The target is an Smr domain-containing protein from Gammaproteobacteria, and the sequence used here may be a single domain of it.

Target sequence: MPLLNEDGPTRYARDDVSTYEVKRLRRGVYVPDVFLDMHGMTQQEAKRELGAMIAYCIKNEISCACVQHGIGKHILKQKAPLWLAQHPDVMAFHQAPLEFGGDGALLVLLSIPEK

The binder is a helical miniprotein of 64 residues.

Starting design: DFFKEMKELIEKVLKILKKRKNTKGIEKIIKVAEKFKKKINNGEYERYFRSFFKFLKKLYKKLQ

Structure prediction before any mutation:
């Protein structure tokens, strides 16, 4: 289960992923190549668009994306982490660094097959 | 049109950021913007450019 706004920033690592990767996300070591703005979306739209974004990233060998949920309603801020944590290709995520939206966004690290 | 506006905005933002590239945060934003600029010039990545454009517009306002 991801840590969802109980104490401090939203964060998650898949069971086989080192928590060190979460620290790298926090520090901004991973630079996002895709931005998804969920502002104004319904929950159903946001869930669908998150899945589509992940598929797009995998297809295009993009390992880091920025997901922006920056509305003050809390619903997408609460729900997006749960949906991301259920997706098998999501390795980790953390509240974005300030330069990429901070409390209003997540940086997401994705599994990209290597050759 | 949208791509012309985005290209112009990216150029304006990059010009300002390169004068201020004294922090790691600014360097990261420069890297992202350069990647998007290259992709726009190559006709790539239409699907998520609107979200990035919104991010750049907010950033440009802060830099003013």
């Amino acid at each position: 289960m991801p840590l969802l706004n109980e104490d401090g920033p939203t964060r998650y690592a898949r069971d086989d992923v080192s928590t060190y990767e979460v620290k790298r996300l926090r520090r901004g070591v991973y630079v996002p190549d895709v931005f998804l703005d969920m502002h104004g979306m319904t929950q159903q739209e946001a869930k669908r668009e998150l899945g589509a974004m992940i598929a797009y990233c995998i297809k295009n060998e993009i390992s880091c994306a920025c997901v922006q949920h920056g509305i003050g309603k809390h619903i997408l801020k609460q729900k997006a982490p749960l949906w991301l944590a259920q997706h098998p290709d999501v390795m980790a995520f953390h509240q974005a660094p300030l330069e990429f939206g901070g409390d209003g966004a997540l940086l997401v690290l994705l599994s990209i097959p290597e050759k | 049109d949208f791509f012309k506006e985005m290209k112009e905005l990216i150029e304006k933002v990059l010009k300002i950021l390169k004068k201020r590239k004294n922090t790691k945060g600014i360097e990261k934003i420069i890297k992202v913007a350069e990647k998007f600029k290259k992709k726009i010039n190559n006709g790539e990545y239409e699907r998520y450019f609107r979200s990035f454009f919104k991010f750049l517009k907010k950033l440009y306002k802060k830099l003013q």

The site centres on a target strand running through Val34, Phe35, Leu36 and Asp37. Around it lie a helix carrying Met53 and Tyr56, a loop with Gly28 and Val31, and another loop with Glu99 and Phe100. The binder faces this surface with its second and third helices and the loop between them.

Every structure and outcome below is a computational prediction, with nothing measured in an assay. Each mutant is made from, and compared with, the best design so far, called the incumbent.

## Mutant 1: S51I/K54G

In the binder's third helix, Ser51 lies against target Phe35, Leu36 and Asp37 and hydrogen bonds to the Asp37 backbone. Binder Lys54 forms a salt bridge with that same aspartate. What happens when they become isoleucine and glycine?

Result: The pair is predicted to diminish binding sharply, and no reliable binding mode emerges. Isoleucine may crowd the strand, while glycine removes a charge and may loosen the helix. The starting design remains the incumbent.

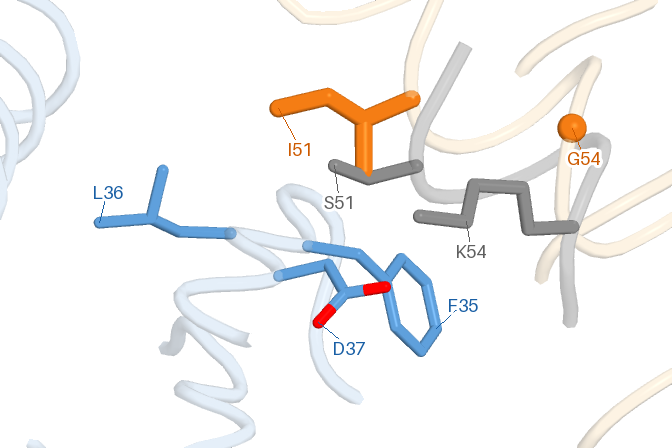
S51I/K54G beside target Phe35, Leu36 and Asp37, with old side chains in gray, new ones in orange and target residues in blue. Throughout, dashed lines are the polar contacts of just the one model drawn; only those that persist from model to model count as bonds in the text.

## Mutant 2: R47P

Arg47, in the binder's loop, only grazes target Glu49 and Ala52. How does proline fare in its place?

Result: R47P is predicted to boost binding greatly, and this mutant becomes the incumbent. Pro47 rests against target Tyr56, although binder Val32 loses touch with target Val31. Proline rings pair well with aromatic faces, and a stiffer backbone may also steady the loop.

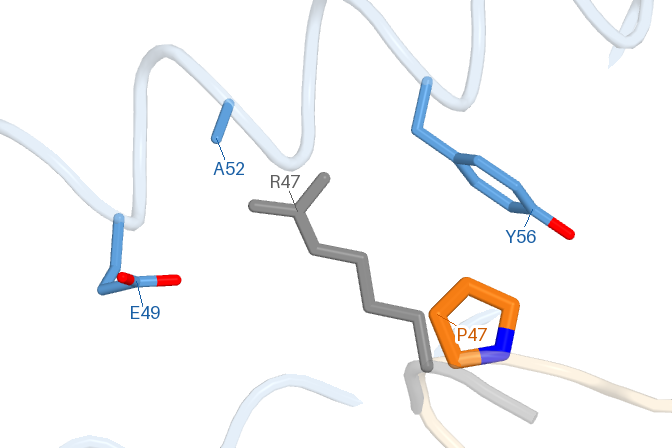
R47P with target Glu49, Ala52 and Tyr56.

## Mutant 3: Y48M/S51A

Next along the loop, binder Tyr48 nestles among target Val34, Leu36, Met53 and Tyr56 and hydrogen bonds to the Met53 backbone. What if it becomes methionine while Ser51, against the target strand, becomes alanine?

Result: Together they are predicted to diminish binding severely, leaving no dependable model of the complex. An aromatic ring and the serine hydroxyl vanish at once, so either loss could be responsible.

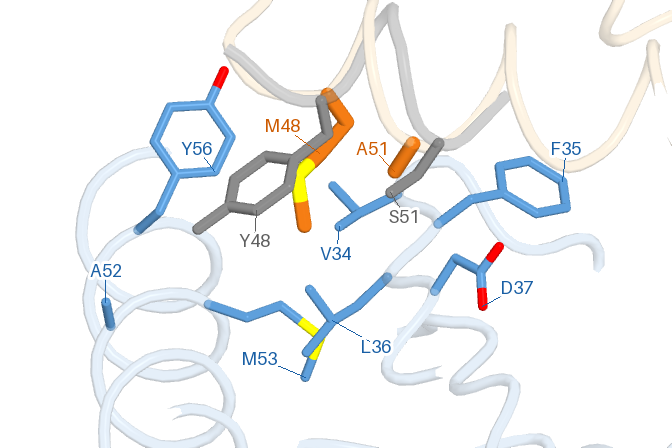
Y48M/S51A amid the target strand from Val34 to Asp37, plus Met53 and Tyr56.

## Mutant 4: E46K/K58T

Binder Glu46, in the loop, hydrogen bonds to target Tyr56, while Lys58 in the third helix just brushes target Asp37 and His39. What do a lysine at 46 and a threonine at 58 do?

Result: This combination is predicted to diminish binding and is set aside. Neither new residue keeps a stable contact with the target. Binder Lys54 also slips off target Asp37, though binder Phe36 picks up target Asp33. A looser hold on Tyr56 or Asp37 is a plausible cause.

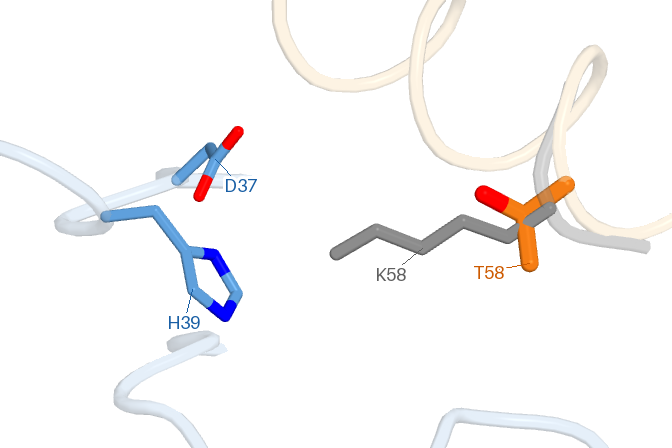
K58T near target Asp37 and His39.

## Mutant 5: K54R

In the incumbent, binder Lys54 leans against target Asp37. Does it matter if arginine carries the positive charge instead?

Result: Predicted binding is essentially unchanged, so lysine stays. Arg54 keeps the contact and forms a salt bridge with Asp37. Lysine already places a positive charge nearby, which may be why the bridge adds little.

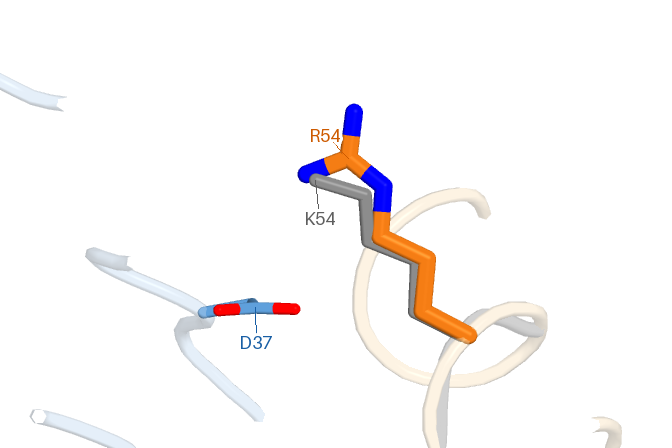
K54R next to target Asp37.

## Mutant 6: S51L/F55T

Binder Phe55 sits one helical turn beyond the strand-facing Ser51 and touches target Phe35, Glu99 and Phe100. How does the interface respond to leucine at 51 and threonine at 55?

Result: The mutations are predicted to diminish binding steeply, and the binder can no longer be placed with confidence. Leucine may be too bulky so near the strand, and threonine probably covers the target's phenylalanines poorly. Their separate effects are unknown.

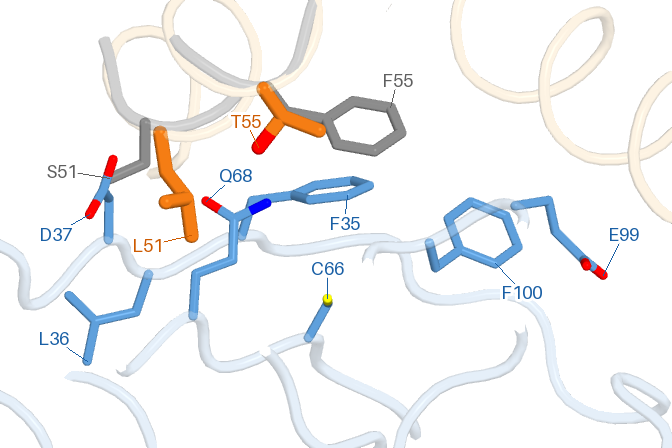
S51L/F55T laid onto the incumbent's pose, with target residues including Phe35, Asp37, Glu99 and Phe100.

## Mutant 7: Y48R

Binder Tyr48 occupies the patch formed by target Val34, Leu36, Met53 and Tyr56. What comes of exchanging it for arginine, with nothing else altered?

Result: On its own, Y48R is predicted to diminish binding drastically, with no trustworthy pose to inspect. A flexible, charged side chain is probably a poor substitute for a ring in such greasy surroundings.

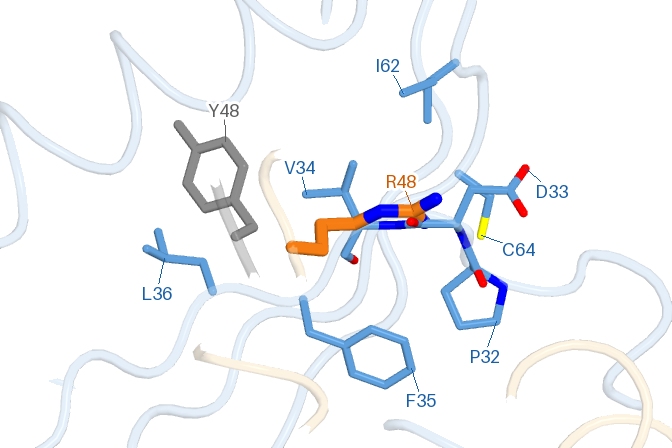
Y48R laid onto the incumbent's pose, with target Pro32 through Leu36, Ile62 and Cys64.

## Mutant 8: P47N

Pro47 in the binder's loop lies against target Tyr56. What is the effect of asparagine, another residue common in loops?

Result: Asparagine is predicted to diminish binding, so proline is retained. Asn47 still touches Tyr56, while binder Ser51 gains a hydrogen bond to the target's Phe35 backbone and loses its packing against Asp37. Merely reaching Tyr56 seems insufficient, and proline's rigidity or nonpolar ring may be what sets it above both asparagine and arginine.

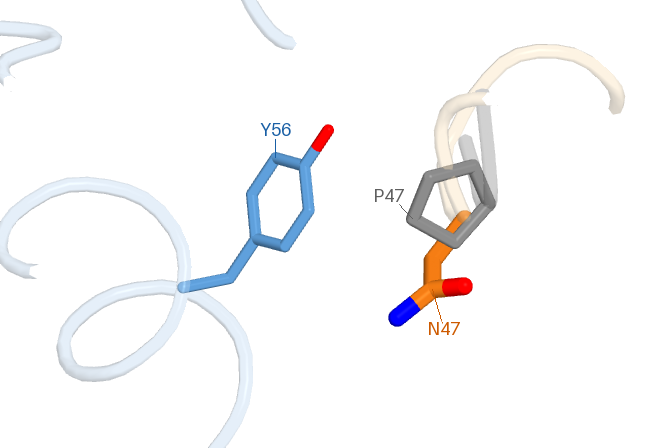
P47N beside target Tyr56.

## Mutant 9: F55H

The ring of binder Phe55 meets target Phe35, Glu99 and Phe100. How does the smaller, more polar ring of histidine compare?

Result: F55H is predicted to diminish binding. His55 still touches both phenylalanines and adds hydrogen bonds to target Gln68 and the Glu99 backbone, but binder Ile29 loses contact with Glu99. The new bonds may not repay the cost of taking a polar ring out of water and setting it on a hydrophobic patch.

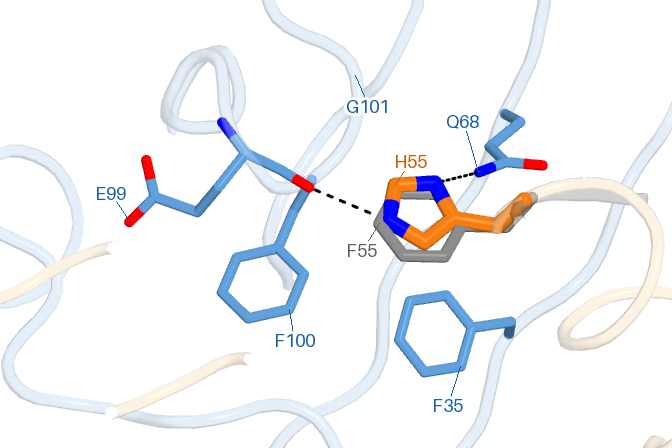
F55H with target Phe35, Gln68, Glu99, Phe100 and Gly101.

## Mutant 10: K28R/K62R

Lys28, in the binder's second helix, hydrogen bonds to the backbone of target Gly28 and lies along Gly28, Val31 and Phe100. Lys62, in the third helix, makes no lasting contact with the target. What if both become arginine?

Result: The double mutation is predicted to boost binding, giving a new incumbent. Arg28 preserves the lysine's contacts and adds a salt bridge to target Glu99, while Arg62 remains unengaged. That bridge is the likelier explanation, although neither mutation is tested alone.

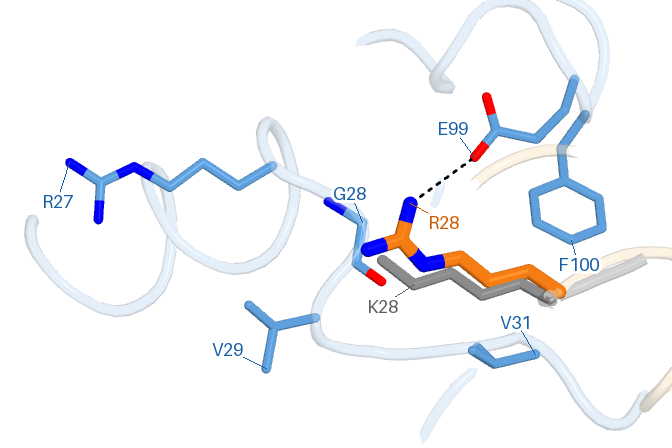
K28R with target Arg27, Gly28, Val31, Glu99 and Phe100.

## Mutant 11: V32R

One turn further along the second helix, binder Val32 sits against target Phe35 and Phe100. What does arginine do here?

Result: It is predicted to diminish binding heavily, and no convincing complex forms in the model. The space beside these aromatic rings probably suits a compact nonpolar residue and offers a long, charged one little room or compensation.

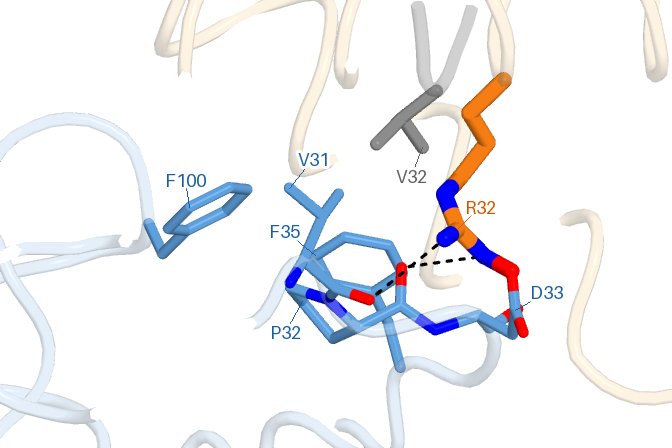
V32R among target Val31, Pro32, Asp33, Phe35 and Phe100.

## Mutant 12: G25P/I29K

Also in the second helix, binder Gly25 scarcely reaches target Glu99, and Ile29 contacts both Glu99 and Phe100. How do proline at 25 and lysine at 29 perform?

Result: The two are predicted to diminish binding. Both new residues touch Glu99, but Lys29 forms no salt bridge and gives up Phe100. Added contacts elsewhere, with target Val31 and Asp33, do not make up the difference. Lost hydrophobic packing may be the cause, or proline may disturb the helix.

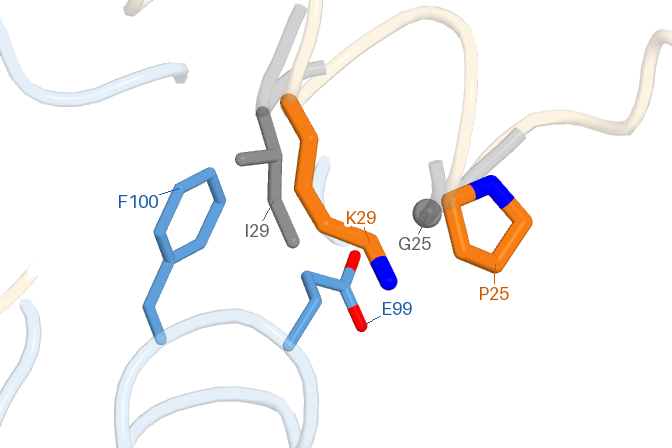
G25P/I29K facing target Glu99 and Phe100.

## Mutant 13: I29R/S51E

Binder Ile29 lies on target Glu99 and Phe100, and binder Ser51 on the strand from Phe35 to Asp37. What follows from making them arginine and glutamate, respectively?

Result: This pairing is predicted to diminish binding by a wide margin. Arg29 keeps Glu99 but loses Phe100. Glu51 retains the hydrogen bond to the Asp37 backbone yet no longer packs against that residue, and binder Tyr48 parts from target Leu36. Repulsion between Glu51 and Asp37 could be compounding the lost packing.

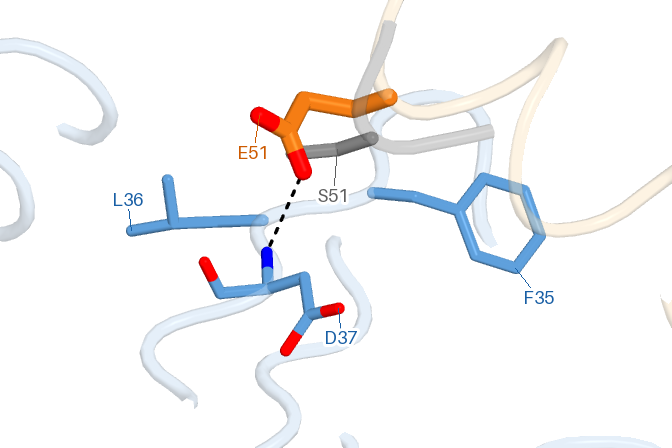
S51E against target Phe35, Leu36 and Asp37.

## Mutant 14: R28M

Binder Arg28 touches target Val31 and Phe100, hydrogen bonds to the Gly28 backbone and pairs with Glu99. What changes with methionine, which is long but uncharged?

Result: Methionine is predicted to diminish binding. Met28 contacts target Gly28, Pro32, Pro97, Phe100 and Leu107, but the hydrogen bond and salt bridge are gone, and binder Lys54 leaves target Asp37. The polar links at position 28 appear to be worth more than broader nonpolar contact.

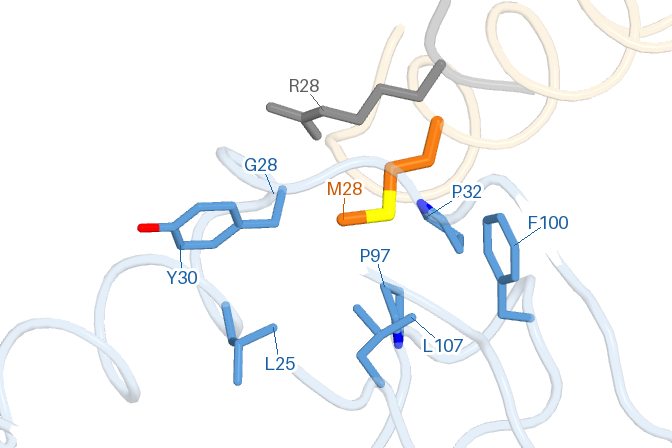
R28M with target residues including Gly28, Pro32, Pro97, Phe100 and Leu107.

## Mutant 15: Y48I

Binder Tyr48 spans the target's strand at Val34 and Leu36 and its helix at Met53 and Tyr56. How does isoleucine, hydrophobic and branched, fare there?

Result: Y48I is predicted to diminish binding dramatically, and the binder's position becomes uncertain. Hydrophobicity alone seems inadequate, perhaps because isoleucine lacks the reach and flat face of a ring.

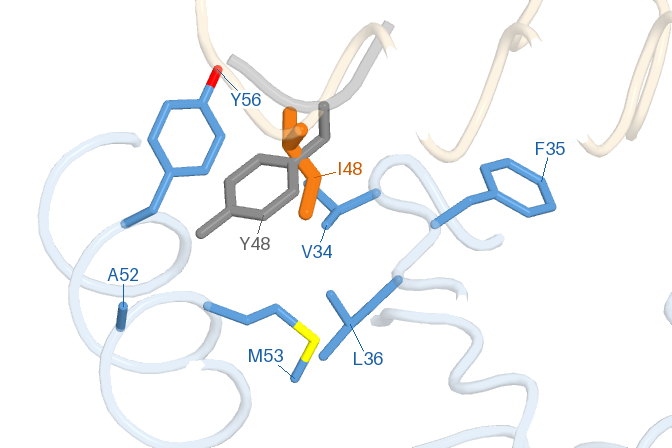
Y48I with target Val34, Phe35, Leu36, Ala52, Met53 and Tyr56.

## Mutant 16: I29L/K58R

Binder Ile29 touches target Glu99 and Phe100. In the current incumbent, binder Lys58 forms a salt bridge with target Asp37 and a hydrogen bond to His39. What is the effect of leucine at 29 and arginine at 58?

Result: These mutations are predicted to boost binding, and the mutant takes over as incumbent. Leu29 keeps the same partners, while Arg58 holds the Asp37 bridge and hydrogen bonds to target Gln68 instead of His39. The gain could come from arginine's reach, from leucine's fit and greater preference for helices, or from both.

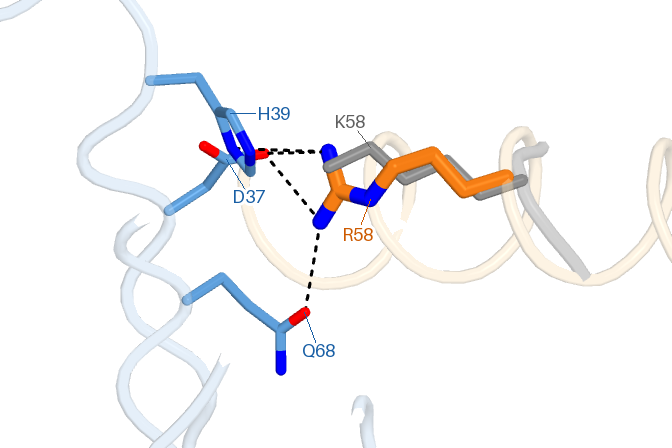
K58R with target Asp37, His39 and Gln68.

## Mutant 17: Y48F

Besides filling its hydrophobic patch, binder Tyr48 hydrogen bonds to the backbone of target Met53. What happens with phenylalanine, the same ring without the hydroxyl?

Result: Binding is predicted to stay about level, and the incumbent keeps its tyrosine. Phe48 loses the hydrogen bond but still touches target Val34, Leu36, Met53 and Tyr56, and binder Glu46 now rests against Tyr56 too. Alongside the arginine and isoleucine mutants, this suggests that the ring matters much more than the hydroxyl.

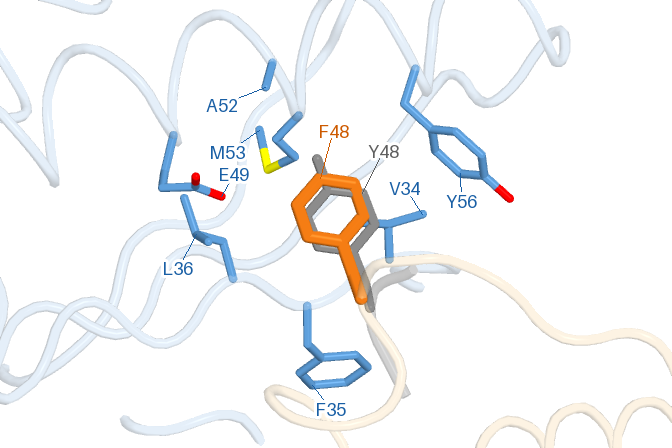
Y48F with target residues including Val34, Leu36, Met53 and Tyr56.

## The final design

The best design is mutant 16, which carries K28R/I29L/R47P/K58R/K62R relative to the start. Together these mutations are predicted to boost binding greatly, and the interface is modelled with confidence.

Final sequence: DFFKEMKELIEKVLKILKKRKNTKGIERLIKVAEKFKKKINNGEYEPYFRSFFKFLKRLYKRLQ

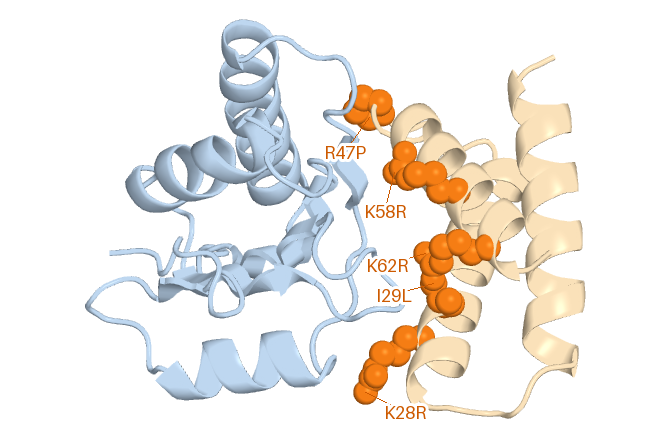
The whole final complex, with the target in pale blue, the binder in pale orange and side chains that differ from the start as orange spheres.

## What this target wants from a binder

The predictions favor a hydrophobic centre with closely matched shapes. In the binder's loop, that means proline at 47 against target Tyr56, and tyrosine or phenylalanine at 48 between the target's strand and helix. Over target Phe35 and Phe100, they favor a compact valine at 32 and phenylalanine at 55, with an aliphatic residue such as leucine at 29 beside Phe100. A small serine at 51, hydrogen bonded to the target strand, looks worth keeping, although every replacement comes with a second mutation.

Around that centre, the predictions favor positive side chains that reach the target's acids: arginine at 28 for Glu99, and for Asp37 either lysine or arginine at 54, with arginine at 58. The support for the arginines at 28 and 58 over lysine comes from paired mutations.

The changes to avoid, by these predictions, are arginine at 32 or 48, a nonaromatic residue at 48, a polar one at 55, and probably charge at 29 or bulk at 51. Extra contacts are no guarantee of better predicted binding, especially when they cost the hydrophobic centre its fit.